# Fitting antibody loops to a halobacterial ArsR regulator

A surface that mixes acidic and nonpolar side chains poses a chemical problem: a binder must cover the greasy parts without leaving carboxylates cut off from both water and polar partners. The target here, an ArsR family transcriptional regulator from Halobacteria, presents such a surface to an antibody Fv.

Target sequence: MHQLDERILEHLADDGWASPGTMSRHFRFTASEDRIEERCEELRDAGLLAPIYRGASMYELTTLGYLYLAGELDADSLPRRTVG

Starting Fv: VH: EVQLVESGGGLVQPGGSLRLSCAASGFHFRIINMNWVRQAPGKGLEWVGEIKSKRNSYTTHYAESVKGRFTISRDDSKNSLYLQMNSLKTEDTAVYYCARDNLGMYNDRLINLGLNPWGQGTTVTVSS VL: DIVMTQTPLSLSVTPGQPASISCKSSQSLVDSDGFNNLNWVLQKPGQSPQRLIYEASNRDSGVPDRFSGSGSGTDFTLKISRVEAEDVGVYYCMQYLSHPTFGQGTKLEIK

Backbone model:
């Protein structure tokens, strides 16, 4: 779990929906859009955020994402897809 | 590790004021509803009030015994919860605990599992 | 407010013997999902409260399995199968269906 990941999750918890583009332009972030997108894909694969609908560029925080922020989930116990 | 640490207790005269603090760590404080609970000497536990998270508009609720005299606030940037106590009475003498709402999940929805953890407490004595 | 009533208010137990604490609520604690919104909380001498049981029957991590919670609706029980010296303290039931309210507490002592 990177510090950027935690900032993304907190942003979504506060603001609801955001895309990597809107986050990269937000004063809360210094990372590039491409870097934020990369982290969003990892967080999505871990089940902490999801696109607001299939194919959307905007993400929202999942129930697991809220539990992670609440300290109820260990980063090591998060669901992950198998990477080949 | 999730931790809550209260401070600001002390001796105060009836009619006086005191401000308590609760410092939170080990979780993202800003998304969590917080509570104050007190315990008078030799007595049981009594809920004092709550403040909801930003997502729930920071709404507050109070026990009737303190309504109008106590104000709960929070500063999410400092991970801190506050209890402003005004017009203190001798019956407000107690150990004051902060406690957080504990979150769980059911059917992909957040649910409340009660209060966990509790802080260590800070003592308020209201005496002439 | 939901009134919580505990019995007994004081309990003196020989080490190794069982203990049982009753908690009754003035209204059902079952939520819309079918769960009982009840915590059992222990306050050891000189310490802050610590949760033992959530949802009436689920033990928190680190709580010995000699502690068990049961009951539903308005009637709940905490049982300790074999009391140990470290179990002394005051036990509270607490409902969280609405703003929290507590039983009066049950003081457990070793005799």
């Amino acid at each position: 779990m990177h510090q950027l990941d935690e900032r993304i999750l907190e942003h979504l918890a506060d603001d609801g929906w955001a895309s990597p583009g809107t986050m990269s332009r937000h004063f809360r972030f210094t990372a590039s859009e491409d870097r934020i997108e990369e982290r969003c894909e990892e967080l999505r694969d871990a089940g902490l955020l999801a696109p607001i609908y299939r194919g959307a560029s905007m993400y929202e925080l999942t129930t697991l994402g809220y539990l992670y922020l609440a300290g109820e989930l260990d980063a090591d116990s998060l669901p992950r897809r198998t990477v080949g | 590790e999730v931790q809550l640490v209260e401070s600001g207790g002390g001796l105060v005269q009836p009619g006086g004021s005191l401000r308590l603090s609760c410092a939170a760590s080990g979780f993202h404080f800003r998304i969590i509803n917080m509570n104050w609970v007190r315990q008078a000497p030799g007595k049981g536990l009594e809920w004092v009030g709550e403040i909801k998270s930003k997502r729930n508009s920071y709404t507050t609720h109070y026990a009737e015994s303190v309504k109008g005299r106590f104000t709960i606030s929070r500063d999410d940037s400092k991970n801190s919860l506050y209890l402003q106590m005004n017009s203190l009475k001798t019956e407000d003498t107690a150990v004051y605990y902060c406690a957080r709402d504990n979150l769980g999940m059911y059917n992909d929805r957040l649910i409340n599992l009660g209060l966990n953890p509790w802080g260590q407490g800070t003592t308020v004595t209201v005496s002439s | 407010d939901i009134v919580m009533t505990q019995t007994p208010l004081s309990l003196s137990v020989t080490p190794g013997q069982p203990a049982s604490i009753s908690c009754k609520s003035s209204q059902s604690l079952v939520d819309s999902d079918g769960f009982n919104n009840l915590n059992w909380v222990l306050q050891k001498p000189g310490q802050s409260p610590q949760r033992l049981i959530y949802e009436a029957s689920n033990r928190d991590s680190g709580v010995p399995d000699r502690f068990s919670g049961s009951g539903s609706g308005t009637d709940f029980t905490l049982k300790i199968s074999r009391v140990e010296a470290e179990d002394v303290g005051v036990y509270y039931c607490m409902q969280y269906l609405s703003h929290p309210t507590f039983g009066q507490g049950t003081k457990l002592e070793i005799k």

All structures and binding outcomes here come from computed predictions of the interface, not from measurements. Numbering runs sequentially along each chain rather than following an antibody scheme. Antibody residues are marked heavy or light, and each round is compared with the parent, the best design so far.

## The heavy CDR3 loop

What does heavy p.Asn102Arg do, given that the asparagine hydrogen-bonds to target Glu72? Predicted affinity decreases, and the parent stays. The variant cannot be placed reliably on the target. Arginine complements glutamate in charge, but may be too long for this spot.

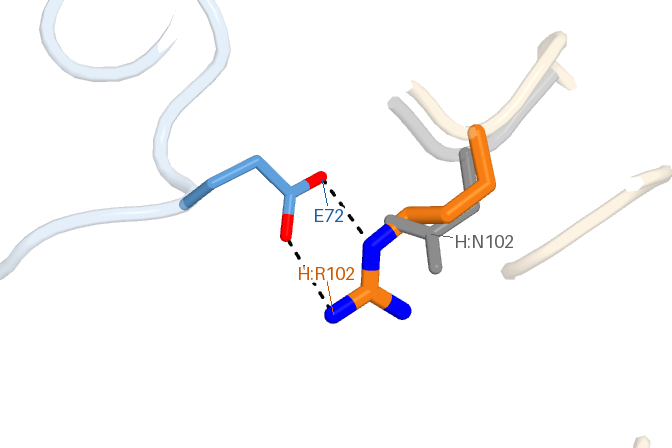
Heavy p.Asn102Arg beside target Glu72, with the old side chain gray, the new one orange and the target blue. In every panel, a dashed line is a polar contact in that particular model; only those that persist from model to model count as bonds in the text.

Does charge reversal by heavy p.Arg109Glu matter, where the arginine only grazes target Thr63? Predicted binding is essentially unchanged, so the swap is dropped. Glutamate makes the same glancing contact, suggesting that neither charge contributes much here.

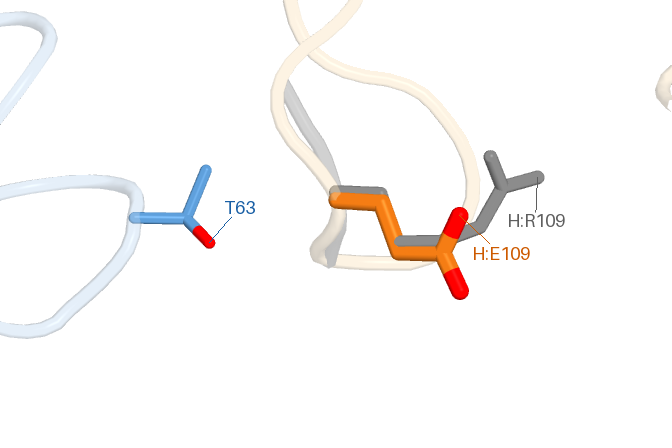
Heavy p.Arg109Glu near target Thr63.

## Heavy CDR1 and the neighbouring loops

In CDR1, heavy His28 lies against target Glu6, Glu10 and Leu69, hydrogen-bonding to both glutamates and, backbone to backbone, to the leucine. How does heavy p.His28Tyr fare? The modelled interaction gets much stronger, and this variant becomes the parent.

Tyrosine keeps the backbone bond, packs against target Glu10, Asp14 and Leu69, and hydrogen-bonds to Asp14 instead of the glutamates. Heavy Arg30 loses its packing with target Glu10, as does heavy Ile31 with target Ala70. The larger ring probably covers the helical surface better while bringing a hydroxyl to the aspartate.

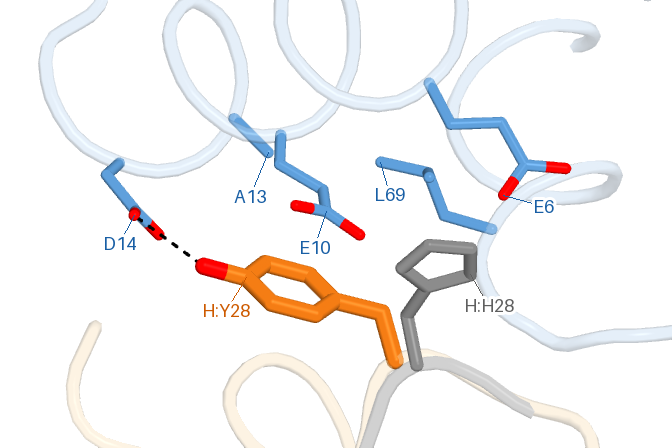
Heavy p.His28Tyr among target Glu6, Glu10, Ala13, Asp14 and Leu69.

Heavy Arg30 forms a salt bridge with target Asp14 but sits near the like-charged target Arg28, while heavy Asp108 hydrogen-bonds to target Thr63 through backbone and side chain. What follows from heavy p.Arg30Lys + p.Asp108Leu? Predicted binding is improved, and both swaps are carried forward.

Lysine retains the salt bridge and also packs against target Asp14, while leucine keeps only the backbone bond to target Thr63. Lysine's smaller charged group may fit more easily, but this round cannot separate the two swaps.

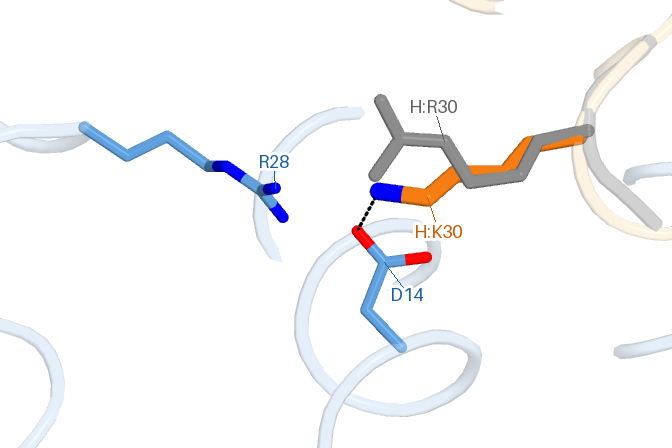
Heavy p.Arg30Lys with target Asp14 and Arg28.

What about heavy p.Ser53Asn, at a CDR2 serine with no lasting target contact? Predicted affinity stays about level, and the parent is retained. Asparagine finds no steady partner either, which probably explains the result.

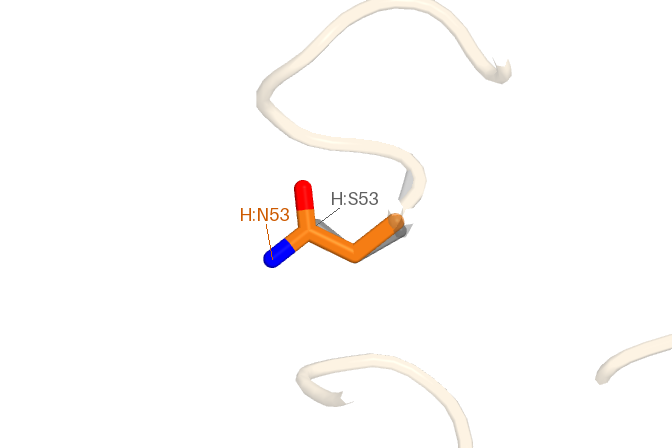
Heavy p.Ser53Asn, with no target residue near enough to draw.

Heavy Tyr28 rests on target Glu10, Asp14 and Leu69. What happens with heavy p.Tyr28Asp? The predicted effect is strongly negative, so tyrosine stays. No dependable bound arrangement emerges. A likely reason is that aspartate removes the ring and brings negative charge to an already acidic patch.

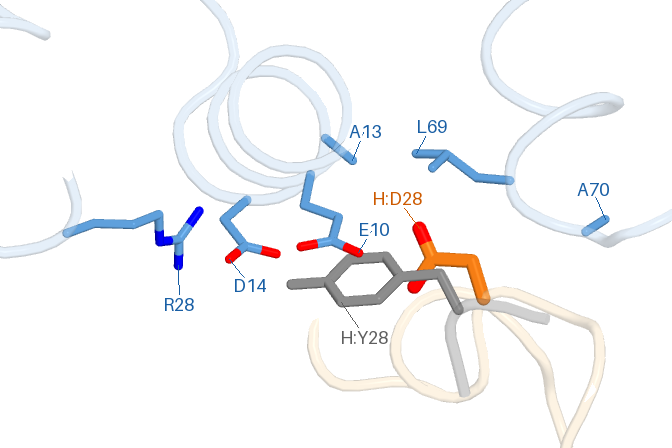
Heavy p.Tyr28Asp laid onto the parent's pose, with target Glu10, Ala13, Asp14, Arg28, Leu69 and Ala70.

How does heavy p.Tyr28Phe compare, keeping the ring without the hydroxyl that bonds to target Asp14? It is predicted to weaken binding and is set aside. Phenylalanine lies against target Glu10, Ala13 and Leu69 and keeps the backbone bond, but has no bond to Asp14. Elsewhere, heavy Lys54 gains a salt bridge to that aspartate, and heavy Met105 loses its packing with target Leu67. The hydroxyl appears to add something beyond the ring alone.

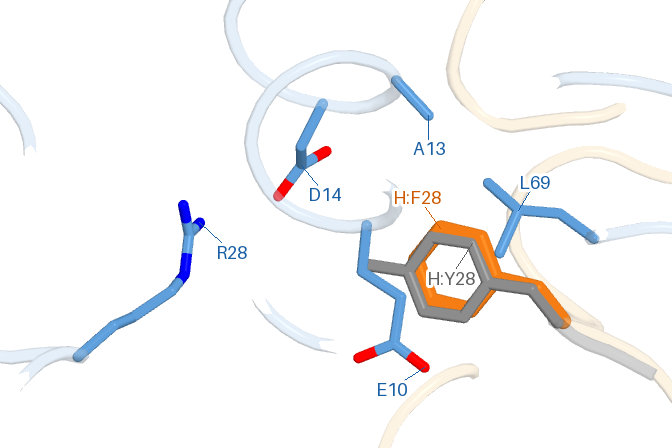
Heavy p.Tyr28Phe with target Glu10, Ala13, Asp14, Arg28 and Leu69.

And heavy p.Tyr28His, which returns the starting residue to the tyrosine's place against target Glu10, Asp14 and Leu69? Predicted affinity decreases sharply, and the parent stands. Histidine still hydrogen-bonds to target Asp14 and keeps the other contacts, but no longer packs against the aspartate. A hydrogen bond therefore seems insufficient without the larger ring's coverage.

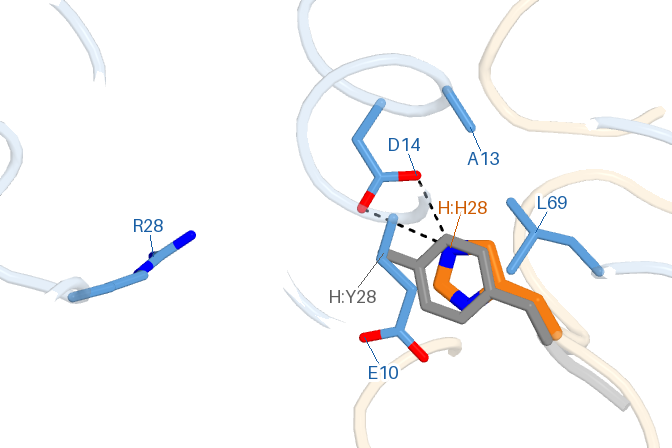
Heavy p.Tyr28His with target Glu10, Ala13, Asp14, Arg28 and Leu69.

## Along the target helix from Thr63 to Ala70

In CDR3, heavy Leu110 nestles against target Thr63, Tyr66 and Leu67. What does heavy p.Leu110Pro bring? The modelled interaction gets far weaker, so leucine is kept. Proline has no sustained contact with the target, and heavy Leu103 takes over from heavy Ile32 against target Ala70. Lost nonpolar packing is the likely cost, and proline may also distort the loop.

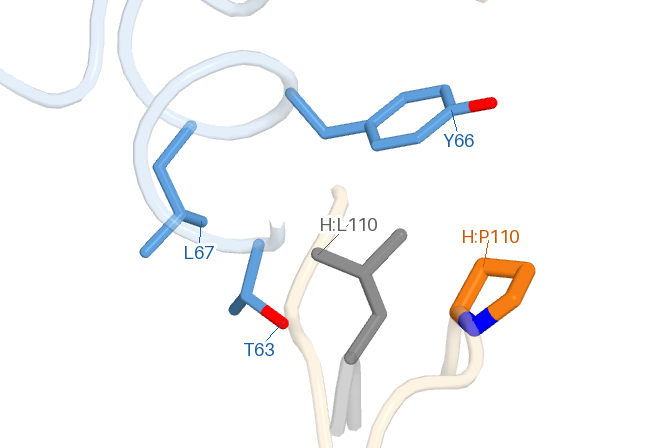
Heavy p.Leu110Pro facing target Thr63, Tyr66 and Leu67.

Heavy Tyr28 spans from target Leu69 to the acidic Glu10 and Asp14. How does a positive charge do there, through heavy p.Tyr28Arg? Predicted binding is greatly reduced, and tyrosine remains. The variant has no trustworthy placement from which to read contacts. Opposite charge on a flexible side chain apparently cannot replace the fit of the phenol ring.

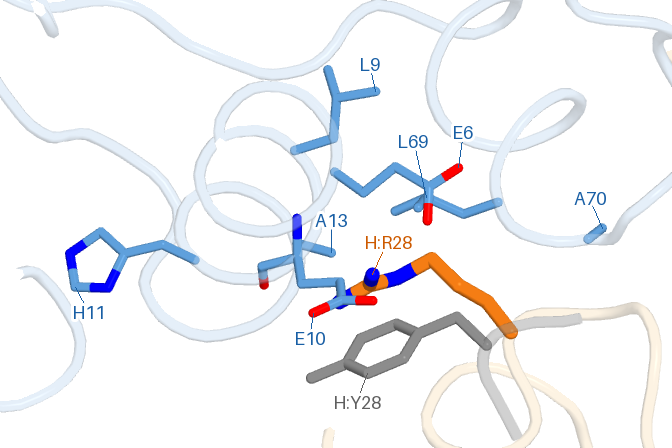
Heavy p.Tyr28Arg laid onto the parent's pose, with target Glu6, Leu9, Glu10, His11, Ala13, Leu69 and Ala70.

What comes of heavy p.Ile31Val, which shortens a CDR1 side chain lying against target Leu69? The predicted effect is negative, and the swap is discarded. Valine contacts target Tyr66 instead, suggesting that isoleucine's extra carbon supplies useful reach toward the leucine.

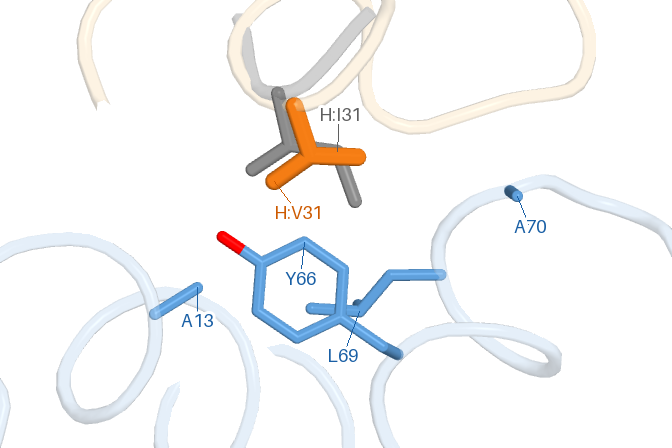
Heavy p.Ile31Val with target Ala13, Tyr66, Leu69 and Ala70.

Heavy Leu103, in CDR3, only brushes target Leu67, Ala70 and Glu72. Does heavy p.Leu103Lys make a difference? Predicted binding is about the same, and the parent is kept. Lysine settles against target Tyr66, with which heavy Ile31 gains packing and a backbone hydrogen bond, while heavy Arg55 loses its bond to that tyrosine. These changes may roughly cancel.

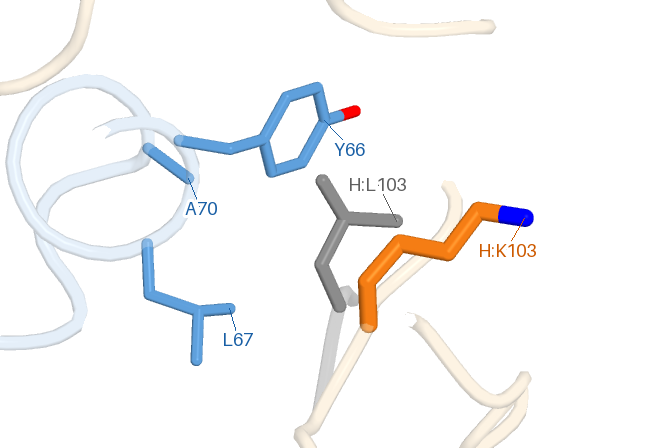
Heavy p.Leu103Lys near target Tyr66, Leu67 and Ala70.

Heavy Phe27 in CDR1 covers target Ala70, and heavy Arg55 in CDR2 hydrogen-bonds to target Tyr66. What is the effect of heavy p.Phe27Asn + p.Arg55Pro? The pair is predicted to weaken binding greatly, and neither swap is kept. The modelled complex is too uncertain to interpret. Lost aromatic packing, a lost hydrogen bond or a proline-strained loop could each contribute.

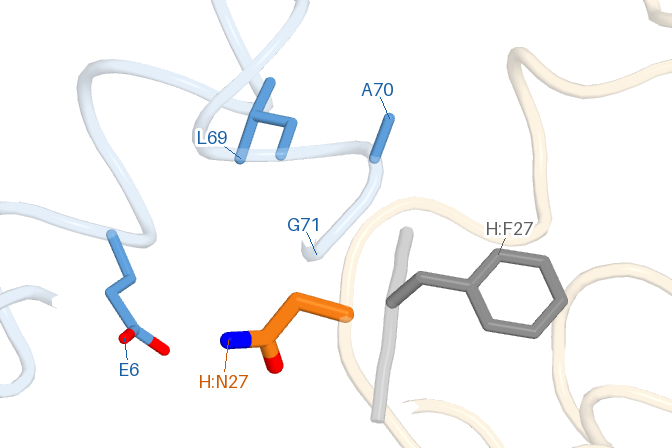
Heavy p.Phe27Asn laid onto the parent's pose, with target Glu6, Leu69, Ala70 and Gly71.

## The CDR3 loops and the target's charged edges

Heavy Leu108 bonds to target Thr63 through its backbone, while light Ser98 has no regular target contact. Where does heavy p.Leu108Asp + light p.Ser98Glu lead? Predicted affinity is effectively unchanged, so the parent continues. Aspartate preserves the backbone bond, and glutamate finds no steady partner. This hints that heavy Lys30 mattered more in the earlier pair, although no variant tests that swap alone.

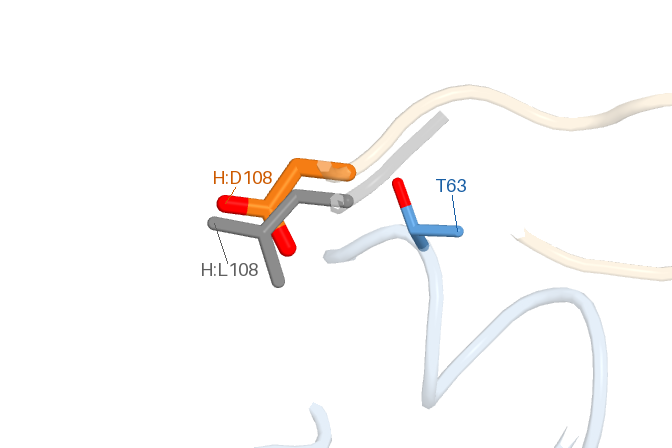
Heavy p.Leu108Asp beside target Thr63, with the parent laid onto the variant's pose.

How does heavy p.Asp101Pro turn out, at a CDR3 aspartate with no persistent target contact? Predicted affinity increases, making this the new parent.

Proline itself only skims target Glu72. However, heavy Leu103 gains a backbone hydrogen bond to that glutamate, and heavy Ile31 gains packing and a backbone bond with target Tyr66. Heavy Arg55 loses its bond to that tyrosine, and heavy Met105 its packing with target Leu67. Proline may act indirectly, by shaping the loop or removing negative charge near an acidic surface.

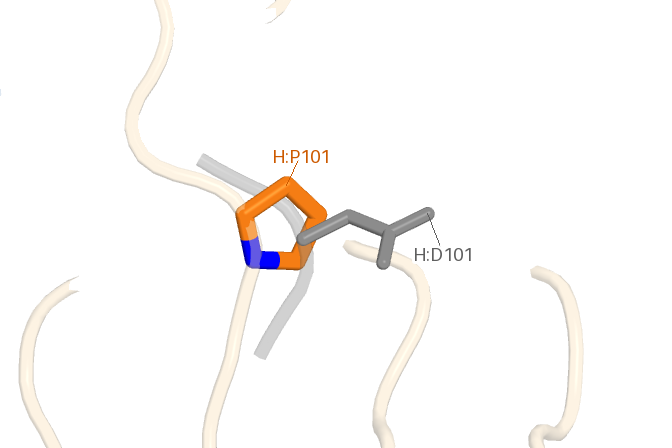
Heavy p.Asp101Pro, with no target residue close enough to show.

Heavy Lys30 in CDR1 leans on target Asp14 and forms a salt bridge with it, close to target Arg28. What does heavy p.Lys30His do? The modelled interaction gets much weaker, and lysine stays. No reliable complex is predicted. Histidine is shorter and mostly uncharged at neutral pH, so it probably cannot sustain the bridge.

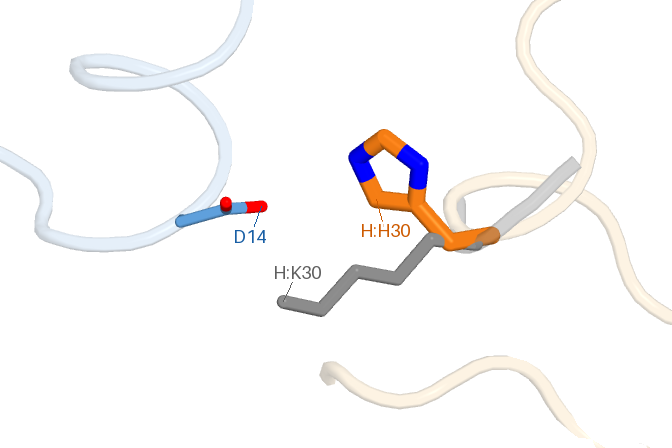
Heavy p.Lys30His laid onto the parent's pose, beside target Asp14.

## The whole interface

The best design in the series carries heavy p.His28Tyr + p.Arg30Lys + p.Asp101Pro + p.Asp108Leu. Its predicted binding is greatly improved over the start, and its interface is modelled with confidence.

Its sequence is: VH: EVQLVESGGGLVQPGGSLRLSCAASGFYFKIINMNWVRQAPGKGLEWVGEIKSKRNSYTTHYAESVKGRFTISRDDSKNSLYLQMNSLKTEDTAVYYCARPNLGMYNLRLINLGLNPWGQGTTVTVSS VL: DIVMTQTPLSLSVTPGQPASISCKSSQSLVDSDGFNNLNWVLQKPGQSPQRLIYEASNRDSGVPDRFSGSGSGTDFTLKISRVEAEDVGVYYCMQYLSHPTFGQGTKLEIK

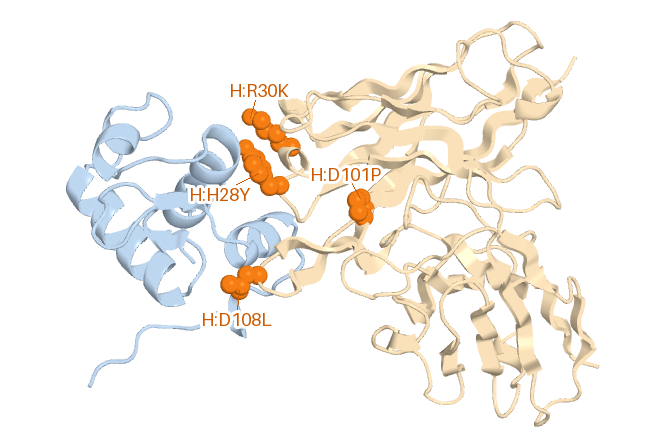
The final complex, with the target pale blue, the binder pale orange and side chains that differ from the start as orange spheres.

The predictions favor an interface carried by the heavy chain. At heavy position 28 they prefer tyrosine, which combines broad packing with a hydrogen bond to target Asp14. Heavy position 30 suits a positive side chain, here lysine, paired with the same aspartate.

Along the target helix from Thr63 to Ala70, they favor nonpolar cover, notably heavy Ile31 and Leu110. Heavy Phe27, Ile32 and Met105 also pack there, though none is varied alone. Target Glu72 is met by heavy Arg100, Asn102 and the Leu103 backbone, with proline preferred over aspartate at heavy position 101.

The predictions tolerate the swaps tried at heavy positions 53, 103, 108 and 109 and light position 98. They disfavor replacing heavy Tyr28, shortening heavy Ile31, and placing histidine at heavy position 30 or proline at 110, as well as the paired swap at heavy 27 and 55. They also argue against adding arginine merely because an acid is nearby, as at heavy positions 28 and 102: charge appears useful only where the side chain also fits.